# Fitting an antibody to a plant SAM domain

The surface we are covering belongs to a SAM domain-containing protein from flowering plants (Mesangiospermae). It is a stretch of short helices and loops where hydrophobic side chains lie among acidic ones, with a neighbouring helix along one edge. Our binder is an antibody Fv, numbered sequentially along each chain. All structures and binding outcomes here are computed estimates, and none has been measured.

The target: MGYGGVKAWLDGLGLSRYAPVFEIHEVDDEVLPLLTLEDLKDMGMGAVGSRRKLYAAIQKPPEDQKRFLSG

The starting design: VH: QVQLQESGPGLVKPSETLSLTCSVSGASVRDYAWIWIRQPAGKGLEWIGRFKYEGVPVYNPSLRSRVTMSVDTSKNQFSLKLTSVTAADTAVYYCARLGFFRSPHYAFAYWGQGTLVTVSS VL: DIQMTQSPATLSASVGDRVSITCRASQSVSSILAWYQQKPGKAPKLLIYKTSNLQSGVPSRFSGSGSGSEFTLTISSLQPDDFAIYYCQQFSNNLWTFGQGTKVEIK

Here is the predicted structure of the unmutated complex.
């Protein structure tokens, strides 16, 4: 189980304005954990704060995996 | 151009730790995701793990208990440690860069040349 | 855990033949599937990414297709340079898995 859908995940972060960019680039729950800072910048996220917020959120394990050991 | 080069001891004793480093030129280790893969002689490829700068590494479940990946941004290198090695860990080890989102969409386009690690007394 | 099975294990064909290698997943997987060529003593070389996209510098005689659990690499006119081992690779559930490989021998 991934992030519960990319659009909903963005809404929870207050970053729903980026949903069209994620949709255009076909970013779904499968791809989302792979995104790098360079990917986010290349997708047009020029605002440093938003880019760092998304990157930090991507790095966190999904809610249903809190008890798993980090790899 | 991006270039990756593996380095480390070619011979490791059983029960000890295999340690390898991948030196990266032409790109910053901070900006991309990095991969280790291995291949025993005459056998197939096995993905070991993926690391992103400031991220939690993701490892192949079959190796997870013995694997650690790390990065040294000052030297622009990333590293692999595999503990408690046996003869089954003898393989050519490759480092690679995960492809960009756009192209080649998370395939492995850039590989090091590979380095043979032999586990033997 | 997803297993990738390639067929055939070994393929013998003549120069100019059209050949196909199949990669079957143990369950349905995403389109993030790649094909690699490996020659003796060399690192694998990416041929196809995301099922059907040709990597830069790869001859157009290589093509990829498929979806779900079955994917195919096709070489439209086999050349002497195509003698190698071919691997598929899929990504699903945050893990990469390679197929076991197919050796292409040229008669």
């Amino acid at each position: 189980m991934g992030y519960g859908g990319v659009k909903a995940w963005l809404d929870g972060l207050g970053l729903s304005r980026y949903a069209p960019v994620f949709e255009i680039h076909e970013v779904d729950d499968e791809v989302l954990p792979l995104l790098t800072l360079e990917d986010l910048k290349d997708m047009g996220m020029g605002a440093v704060g938003s880019r760092r917020k998304l990157y930090a959120a991507i790095q966190k394990p999904p809610e249903d995996q809190k008890r798993f050991l980090s790899g | 151009q991006v270039q990756l080069q593996e380095s480390g001891p070619g011979l490791v004793k059983p029960s000890e730790t295999l340690s390898l480093t991948c030196s990266v030129s032409g790109a910053s280790v901070r900006d991309y995701a990095w991969i280790w893969i291995r291949q025993p002689a005459g056998k197939g490829l096995e993905w070991i793990g993926r690391f992103k700068y400031e991220g939690v590494p993701v490892y192949n479940p079959s190796l997870r208990s013995r694997v650690t990946m790390s990065v040294d941004t000052s030297k622009n290198q990333f590293s692999l440690k595999l503990t408690s090695v046996t003869a089954a860990d003898t393989a050519v080890y490759y480092c690679a860069r995960l492809g960009f989102f756009r192209s080649p969409h998370y395939a492995f386009a850039y590989w090091g040349q590979g380095t043979l690690v032999t586990v033997s007394s | 855990d997803i297993q990738m099975t390639q067929s055939p294990a070994t393929l013998s064909a003549s120069v100019g033949d059209r050949v196909s290698i199949t990669c079957r997943a143990s369950q349905s997987v995403s389109s993030i599937l790649a094909w690699y060529q490996q020659k003796p003593g060399k690192a694998p070389k990416l041929l196809i990414y995301k099922t059907s996209n040709l990597q830069s510098g790869v001859p157009s005689r290589f093509s990829g297709s498929g979806s779900g659990s079955e994917f195919t690499l096709t070489i439209s006119s086999l050349q002497p340079d195509d003698f190698a081992i071919y691997y598929c690779q899929q990504f699903s559930n945050n893990l990469w898995t390679f197929g076991q490989g197919t050796k292409v021998e040229i008669k």

At the outset, VH R50, VH Y106, VL F91 and VL W96 surround the target's L34. CDR-H3 reaches target D39 and D42, while CDR-H2 meets target R52, Y55 and Q59. Each trial is compared with the working design, the best so far. Binder residues carry a VH or VL label.

## Trial 1: VH D31E/P57N/R102T

With D31E/P57N/R102T in VH, the modelled interaction gets much weaker. No reliable pose emerges, so we must reason from the old contacts. VH D31 sits near the like-charged target E38, and glutamate keeps that mismatch. Threonine cannot reproduce the salt bridge from VH R102 to target D42. VH P57 has no stable contact to lose.

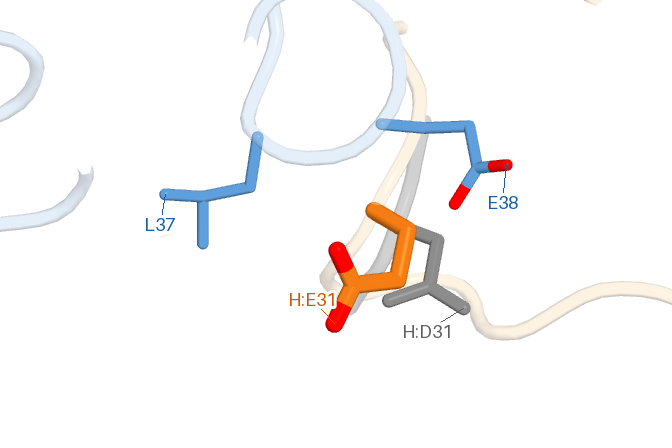
VH D31E beside target L37 and E38, with the old side chain gray, the new one orange and target residues blue. Throughout, dashed lines are the polar contacts of just the one model drawn; some don't hold up in repeat predictions, and the text doesn't count them.

## Trial 2: VH K52M/E54W and VL S92H

VH K52M/E54W with VL S92H brings a large predicted loss, and the placement becomes uncertain. In CDR-H2, VH K52 hydrogen-bonds to target Q59 and the backbone of P33 and L35, while VH E54 pairs with target R52. Methionine and tryptophan give up that charged chemistry, a plausible cause. VL S92 only grazes target E30.

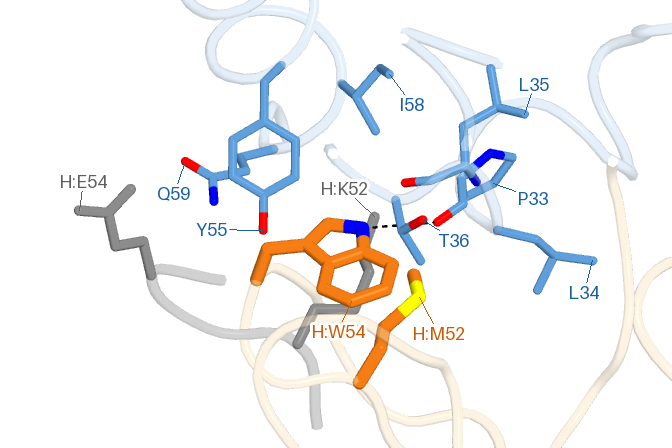
VH K52M/E54W near target P33, L35, Y55 and Q59.

## Trial 3: VH G55A/F101V and VL I32K/T51I

VH G55A/F101V with VL I32K/T51I makes the modelled interaction stronger. In CDR-L1, VL K32 forms salt bridges with target D28 and E30, where isoleucine merely brushed V31. VH A55 adds a methyl group against target Q59. The smaller VH V101 trades target H25, V27 and V31 for D42 and M43, staying against D39, and VH F100 takes over V27 and V31. VL I51 makes no lasting contact.

The charge pairing is an attractive explanation, though nothing isolates it. We carry all four mutations forward.

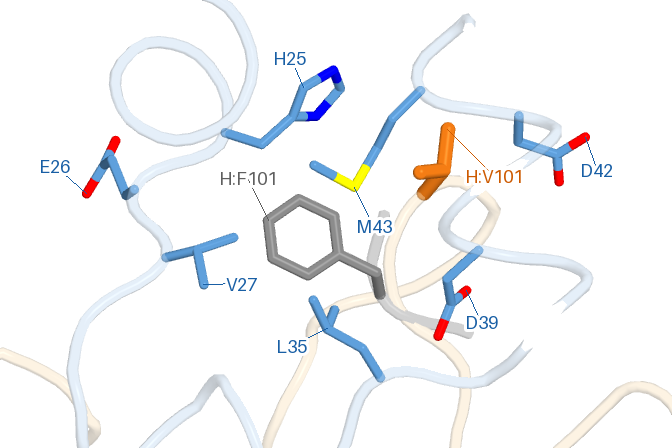
VH F101V among target H25, V27, D39, D42 and M43.

## Trial 4: VH E54W and VL K50R/F91L

For VH E54W with VL K50R/F91L, the predicted loss is large, with no dependable pose. Tryptophan again removes the charge facing target R52. Arginine changes the geometry available for the VL K50 salt bridge to target E26, and leucine replaces the VL F91 ring lying against target E30 and L34. Any of these could matter.

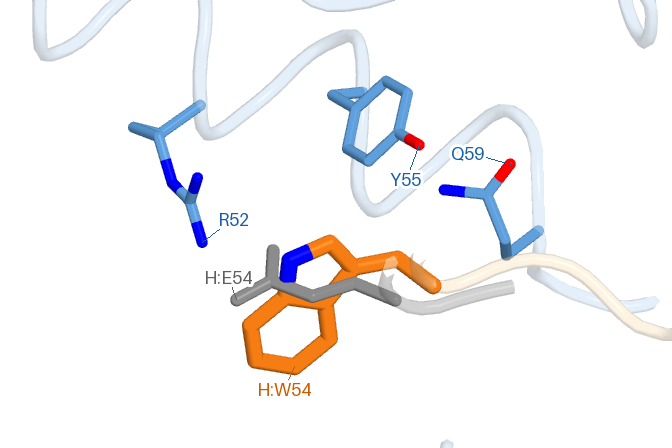
VH E54W laid onto the earlier design's pose, near target R52, Y55 and Q59.

## Trial 5: VH R102N/H105F and VL F91M

The modelled interaction gets weaker with VH R102N/H105F and VL F91M. VH N102 keeps a hydrogen bond to target D42, but arginine's salt bridges to E38 and D42 are gone. VL M91 loses hold of target E30 and L34. VH F105 newly rests against target E26, which apparently does not compensate.

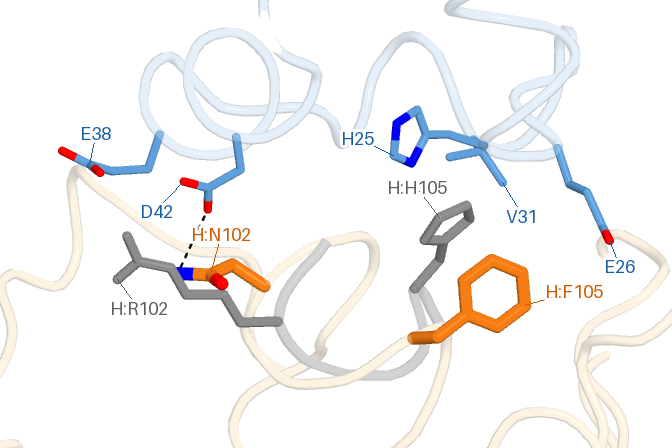
VH R102N/H105F with target E26, E38 and D42.

## Trial 6: VH K52Q/A55L and VL F91M/S92G

VH K52Q/A55L with VL F91M/S92G weakens the modelled interaction sharply and leaves the pose unresolved. Glutamine can donate hydrogen bonds, but lacks the charge and reach of VH K52. VH L55 may crowd target Q59, where alanine fits. In CDR-L3, the ring against target L34 disappears, and glycine may loosen the loop.

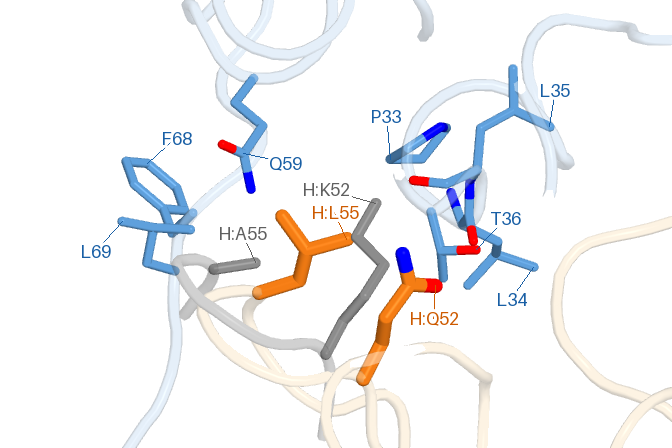
VH K52Q/A55L near target P33, L35 and Q59.

## Trial 7: VL K50R/F91R/S92M

VL K50R/F91R/S92M gives a large predicted loss without a trustworthy pose. Extra positive charge might seem suited to an acidic target, but VL F91 lies against the hydrophobic target L34, probably a poor home for arginine. The other mutations alter the partner of target E26 and enlarge a serine beside target E30.

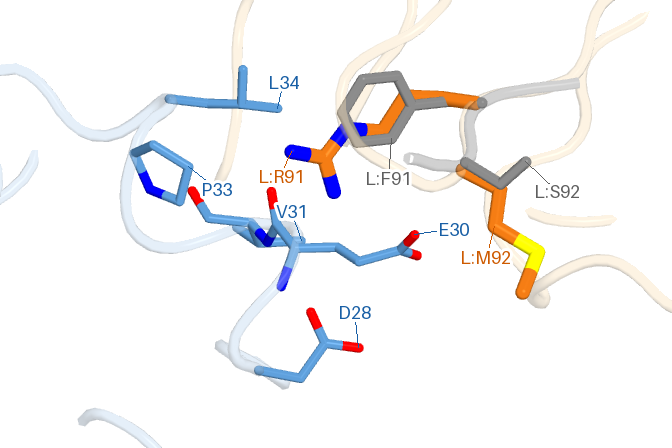
VL F91R/S92M laid onto the earlier design's pose, near target E30, V31 and L34.

## Trial 8: VH R50K/E54M/A55T/L98F

After R50K/E54M/A55T/L98F in VH, the modelled interaction is far weaker and has no settled geometry. VH R50 and VH L98 both touch target L34, so reshaping them together may spoil its pocket. Meanwhile methionine gives up the salt bridge to target R52, and threonine puts a branched side chain beside target Q59.

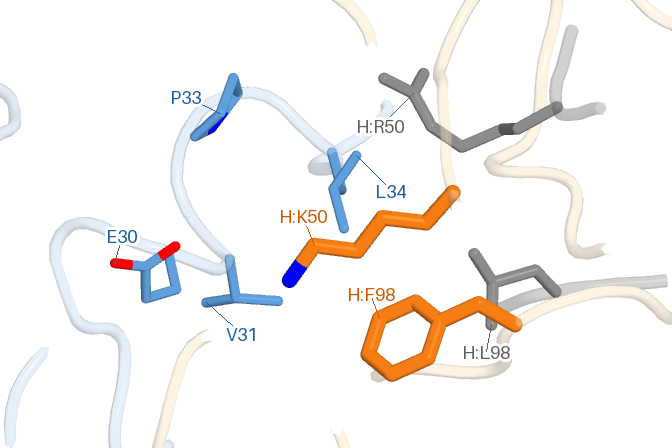
VH R50K/L98F around target P33 and L34.

## Trial 9: VH Y32H/V56P/A107S

VH Y32H/V56P/A107S yields a predicted gain. In CDR-H1, VH H32 settles against target E38, whereas tyrosine only skimmed T36. Neither VH P56 nor VH S107 makes a steady contact here, so any effect is probably through loop shape. CDR-H3 also rearranges its contacts: VH V101 gains a backbone hydrogen bond to target D39, and VH H105 meets L34 and L35, while VH F100 lets go. This becomes the working design.

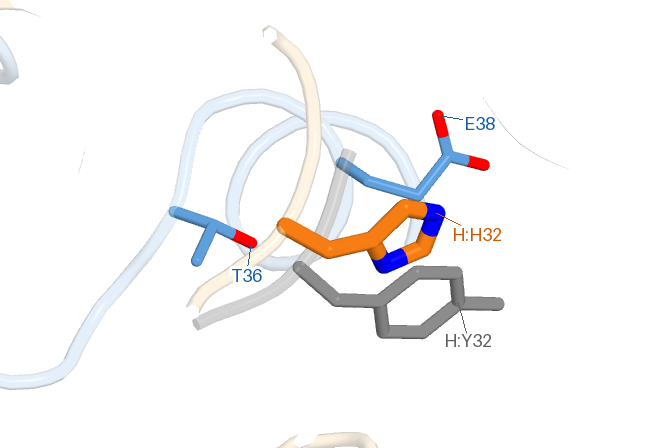
VH Y32H beside target T36 and E38.

## Trial 10: VH A33S/R102L/P104G

With VH A33S/R102L/P104G, the modelled interaction gets stronger. VH L102 surrenders the salt bridge to target D42, but nestles against H25, D39 and M43 and makes a backbone hydrogen bond to H25. VH V101 leaves target H25 and D39 for L34, VH Y106 gains V31 and L34, and VH H32 loses E38.

VH S33 contacts the target only lightly, and VH G104 not steadily, though glycine may let the loop resettle. Better hydrophobic packing plausibly outweighs the lost charge pair. All three mutations stay.

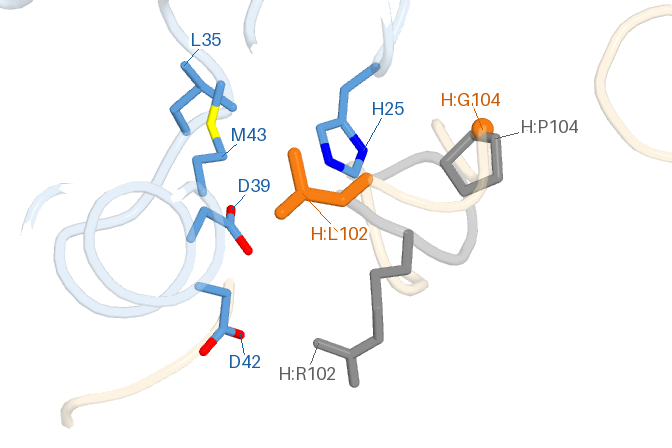
VH R102L/P104G near target H25, D39, D42 and M43.

## Trial 11: VL K32Y/F91M/W96Y

The predicted loss from VL K32Y/F91M/W96Y is large. VL Y32 touches target E30 and V31, but reduces the salt bridge with D28 to a hydrogen bond. VL M91 and VL Y96 only graze target L34, where the previous rings pressed against it. Both the charge pairing and the pocket appear to suffer.

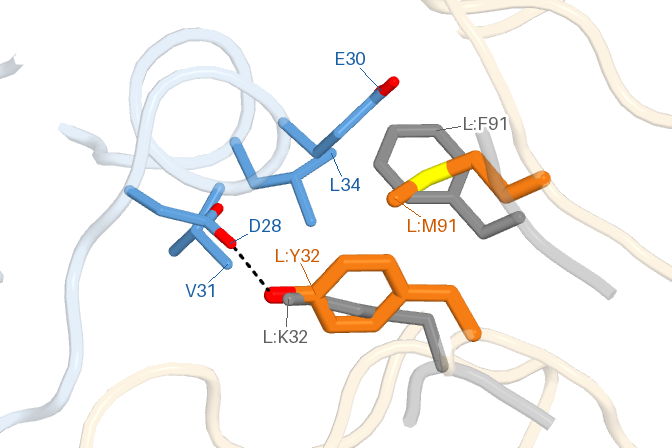
VL K32Y/F91M with target D28, E30, V31 and L34.

## Trial 12: VH Y53P/Y106F and VL K50I

VH Y53P/Y106F with VL K50I leaves the modelled interaction much weaker and the pose in doubt. Proline lacks an amide hydrogen and restricts the backbone, which could disturb the backbone hydrogen bond from VH Y53 to target Y55. Isoleucine cannot pair with target E26. VH F106 looks milder, keeping the ring that covers target V31 and L34, but we cannot clear it.

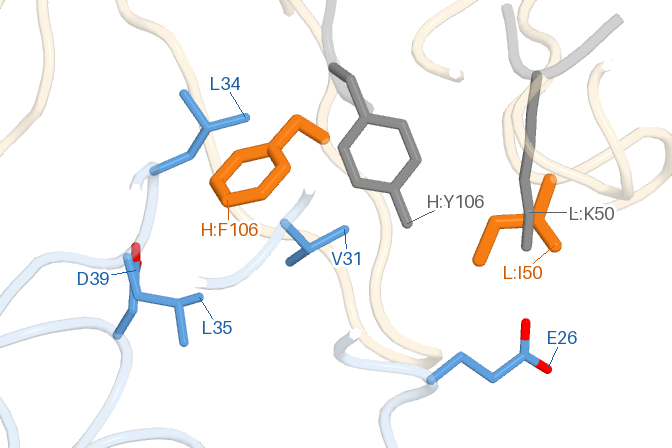
VH Y106F and VL K50I near target E26, V31 and L34.

## Trial 13: VH V101F/L102R and VL F91L

Combining VH V101F/L102R with VL F91L produces a large predicted loss and no credible pose. The VH mutations restore starting residues, but in a loop that has since changed. Phenylalanine may now crowd target L34, and arginine replaces the leucine fitted against target H25 and M43. VL F91 also loses its ring, so the reversions cannot be judged alone.

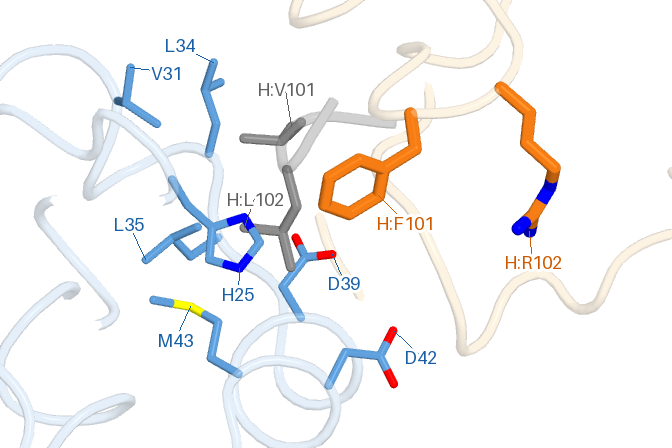
VH V101F/L102R laid onto the earlier design's pose, near target H25, L34, D39 and M43.

## Trial 14: VH L98G/L102W and VL K50G/F91E

The modelled interaction weakens greatly with VH L98G/L102W and VL K50G/F91E, and cannot be reliably placed. The glycines remove side chains serving target L34 and E26. VL E91 would bring negative charge to a hydrophobic spot near target E30, and VH W102 may be too bulky for leucine's niche.

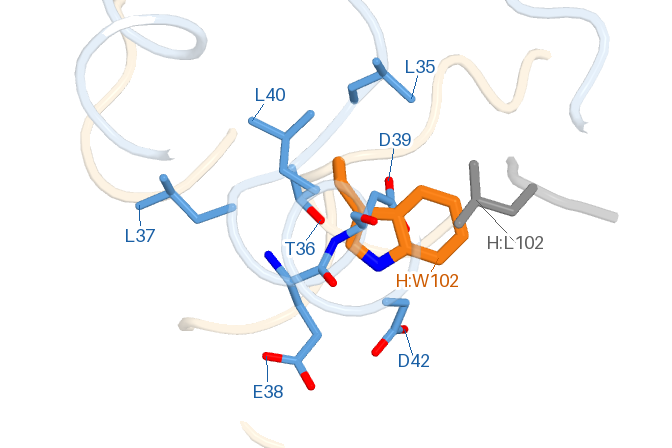
VH L102W laid onto the earlier design's pose, near target L35, D39 and D42.

## Trial 15: VH V29I/L102R and VL K32I/F91L

VH V29I/L102R with VL K32I/F91L results in a large predicted loss. VH R102 only brushes target H25 and D42, losing leucine's packing without regaining a salt bridge. VL I32 touches target V31 but cannot pair with D28. VL L91 still meets target L34, although VH V101 no longer does, and VH I29 has no regular contact. New hydrogen bonds from VH S33 and VH R50 to the target backbone apparently cannot offset this.

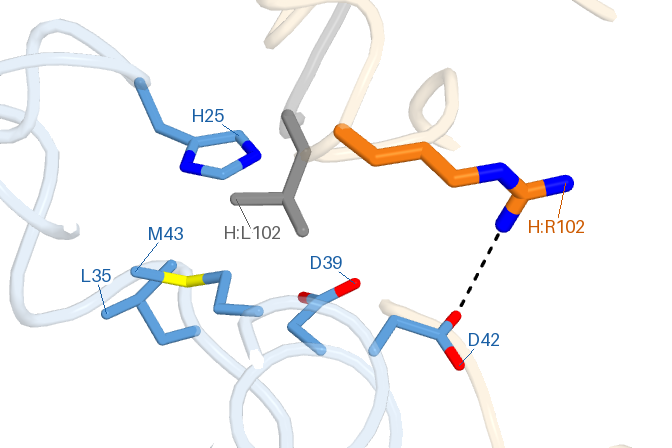
VH L102R near target H25, D39, D42 and M43.

## What this target wants

The best design comes from trial 10, with a confidently modelled interface and a large predicted gain over the start. It carries VH Y32H/A33S/G55A/V56P/F101V/R102L/P104G/A107S and VL I32K/T51I.

Its sequence: VH: QVQLQESGPGLVKPSETLSLTCSVSGASVRDHSWIWIRQPAGKGLEWIGRFKYEAPPVYNPSLRSRVTMSVDTSKNQFSLKLTSVTAADTAVYYCARLGFVLSGHYSFAYWGQGTLVTVSS VL: DIQMTQSPATLSASVGDRVSITCRASQSVSSKLAWYQQKPGKAPKLLIYKISNLQSGVPSRFSGSGSGSEFTLTISSLQPDDFAIYYCQQFSNNLWTFGQGTKVEIK

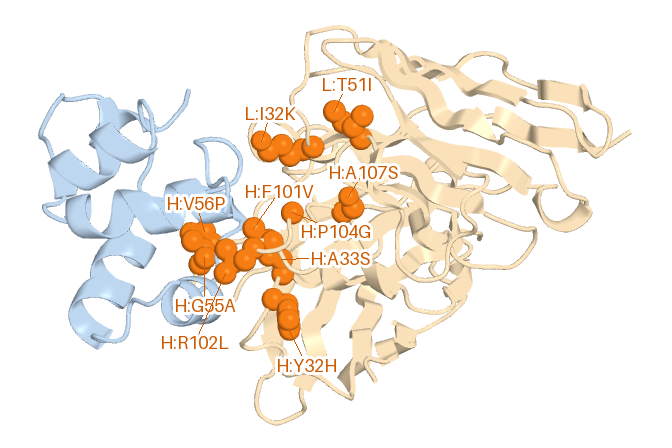
The final complex, with the target pale blue, the binder pale orange and side chains that differ from the start as orange spheres.

Because mutations always arrive in groups, these preferences are inferences. The predictions favor enclosing target L34 with aliphatic VH L98 and V101 and aromatic VH Y106, VL F91 and VL W96. Every trial replacing VL F91 brings a predicted loss. Beside this pocket, they favor a leucine at VH 102, in the remodelled CDR-H3, against target H25, D39 and M43.

Around the rim, they favor matched charges: VL K32 for target D28, VL K50 for target E26, and VH E54 for target R52. VH K52 supplies hydrogen bonds to the target backbone and Q59, VH Y53 holds target Y55 through its backbone, and compact VH A55 and P56 rest against target Q59.

The changes to avoid, on these predictions, are stripping those charges, putting charge at VL 91, thinning the aromatic wall around target L34, and adding bulk where small side chains already fit.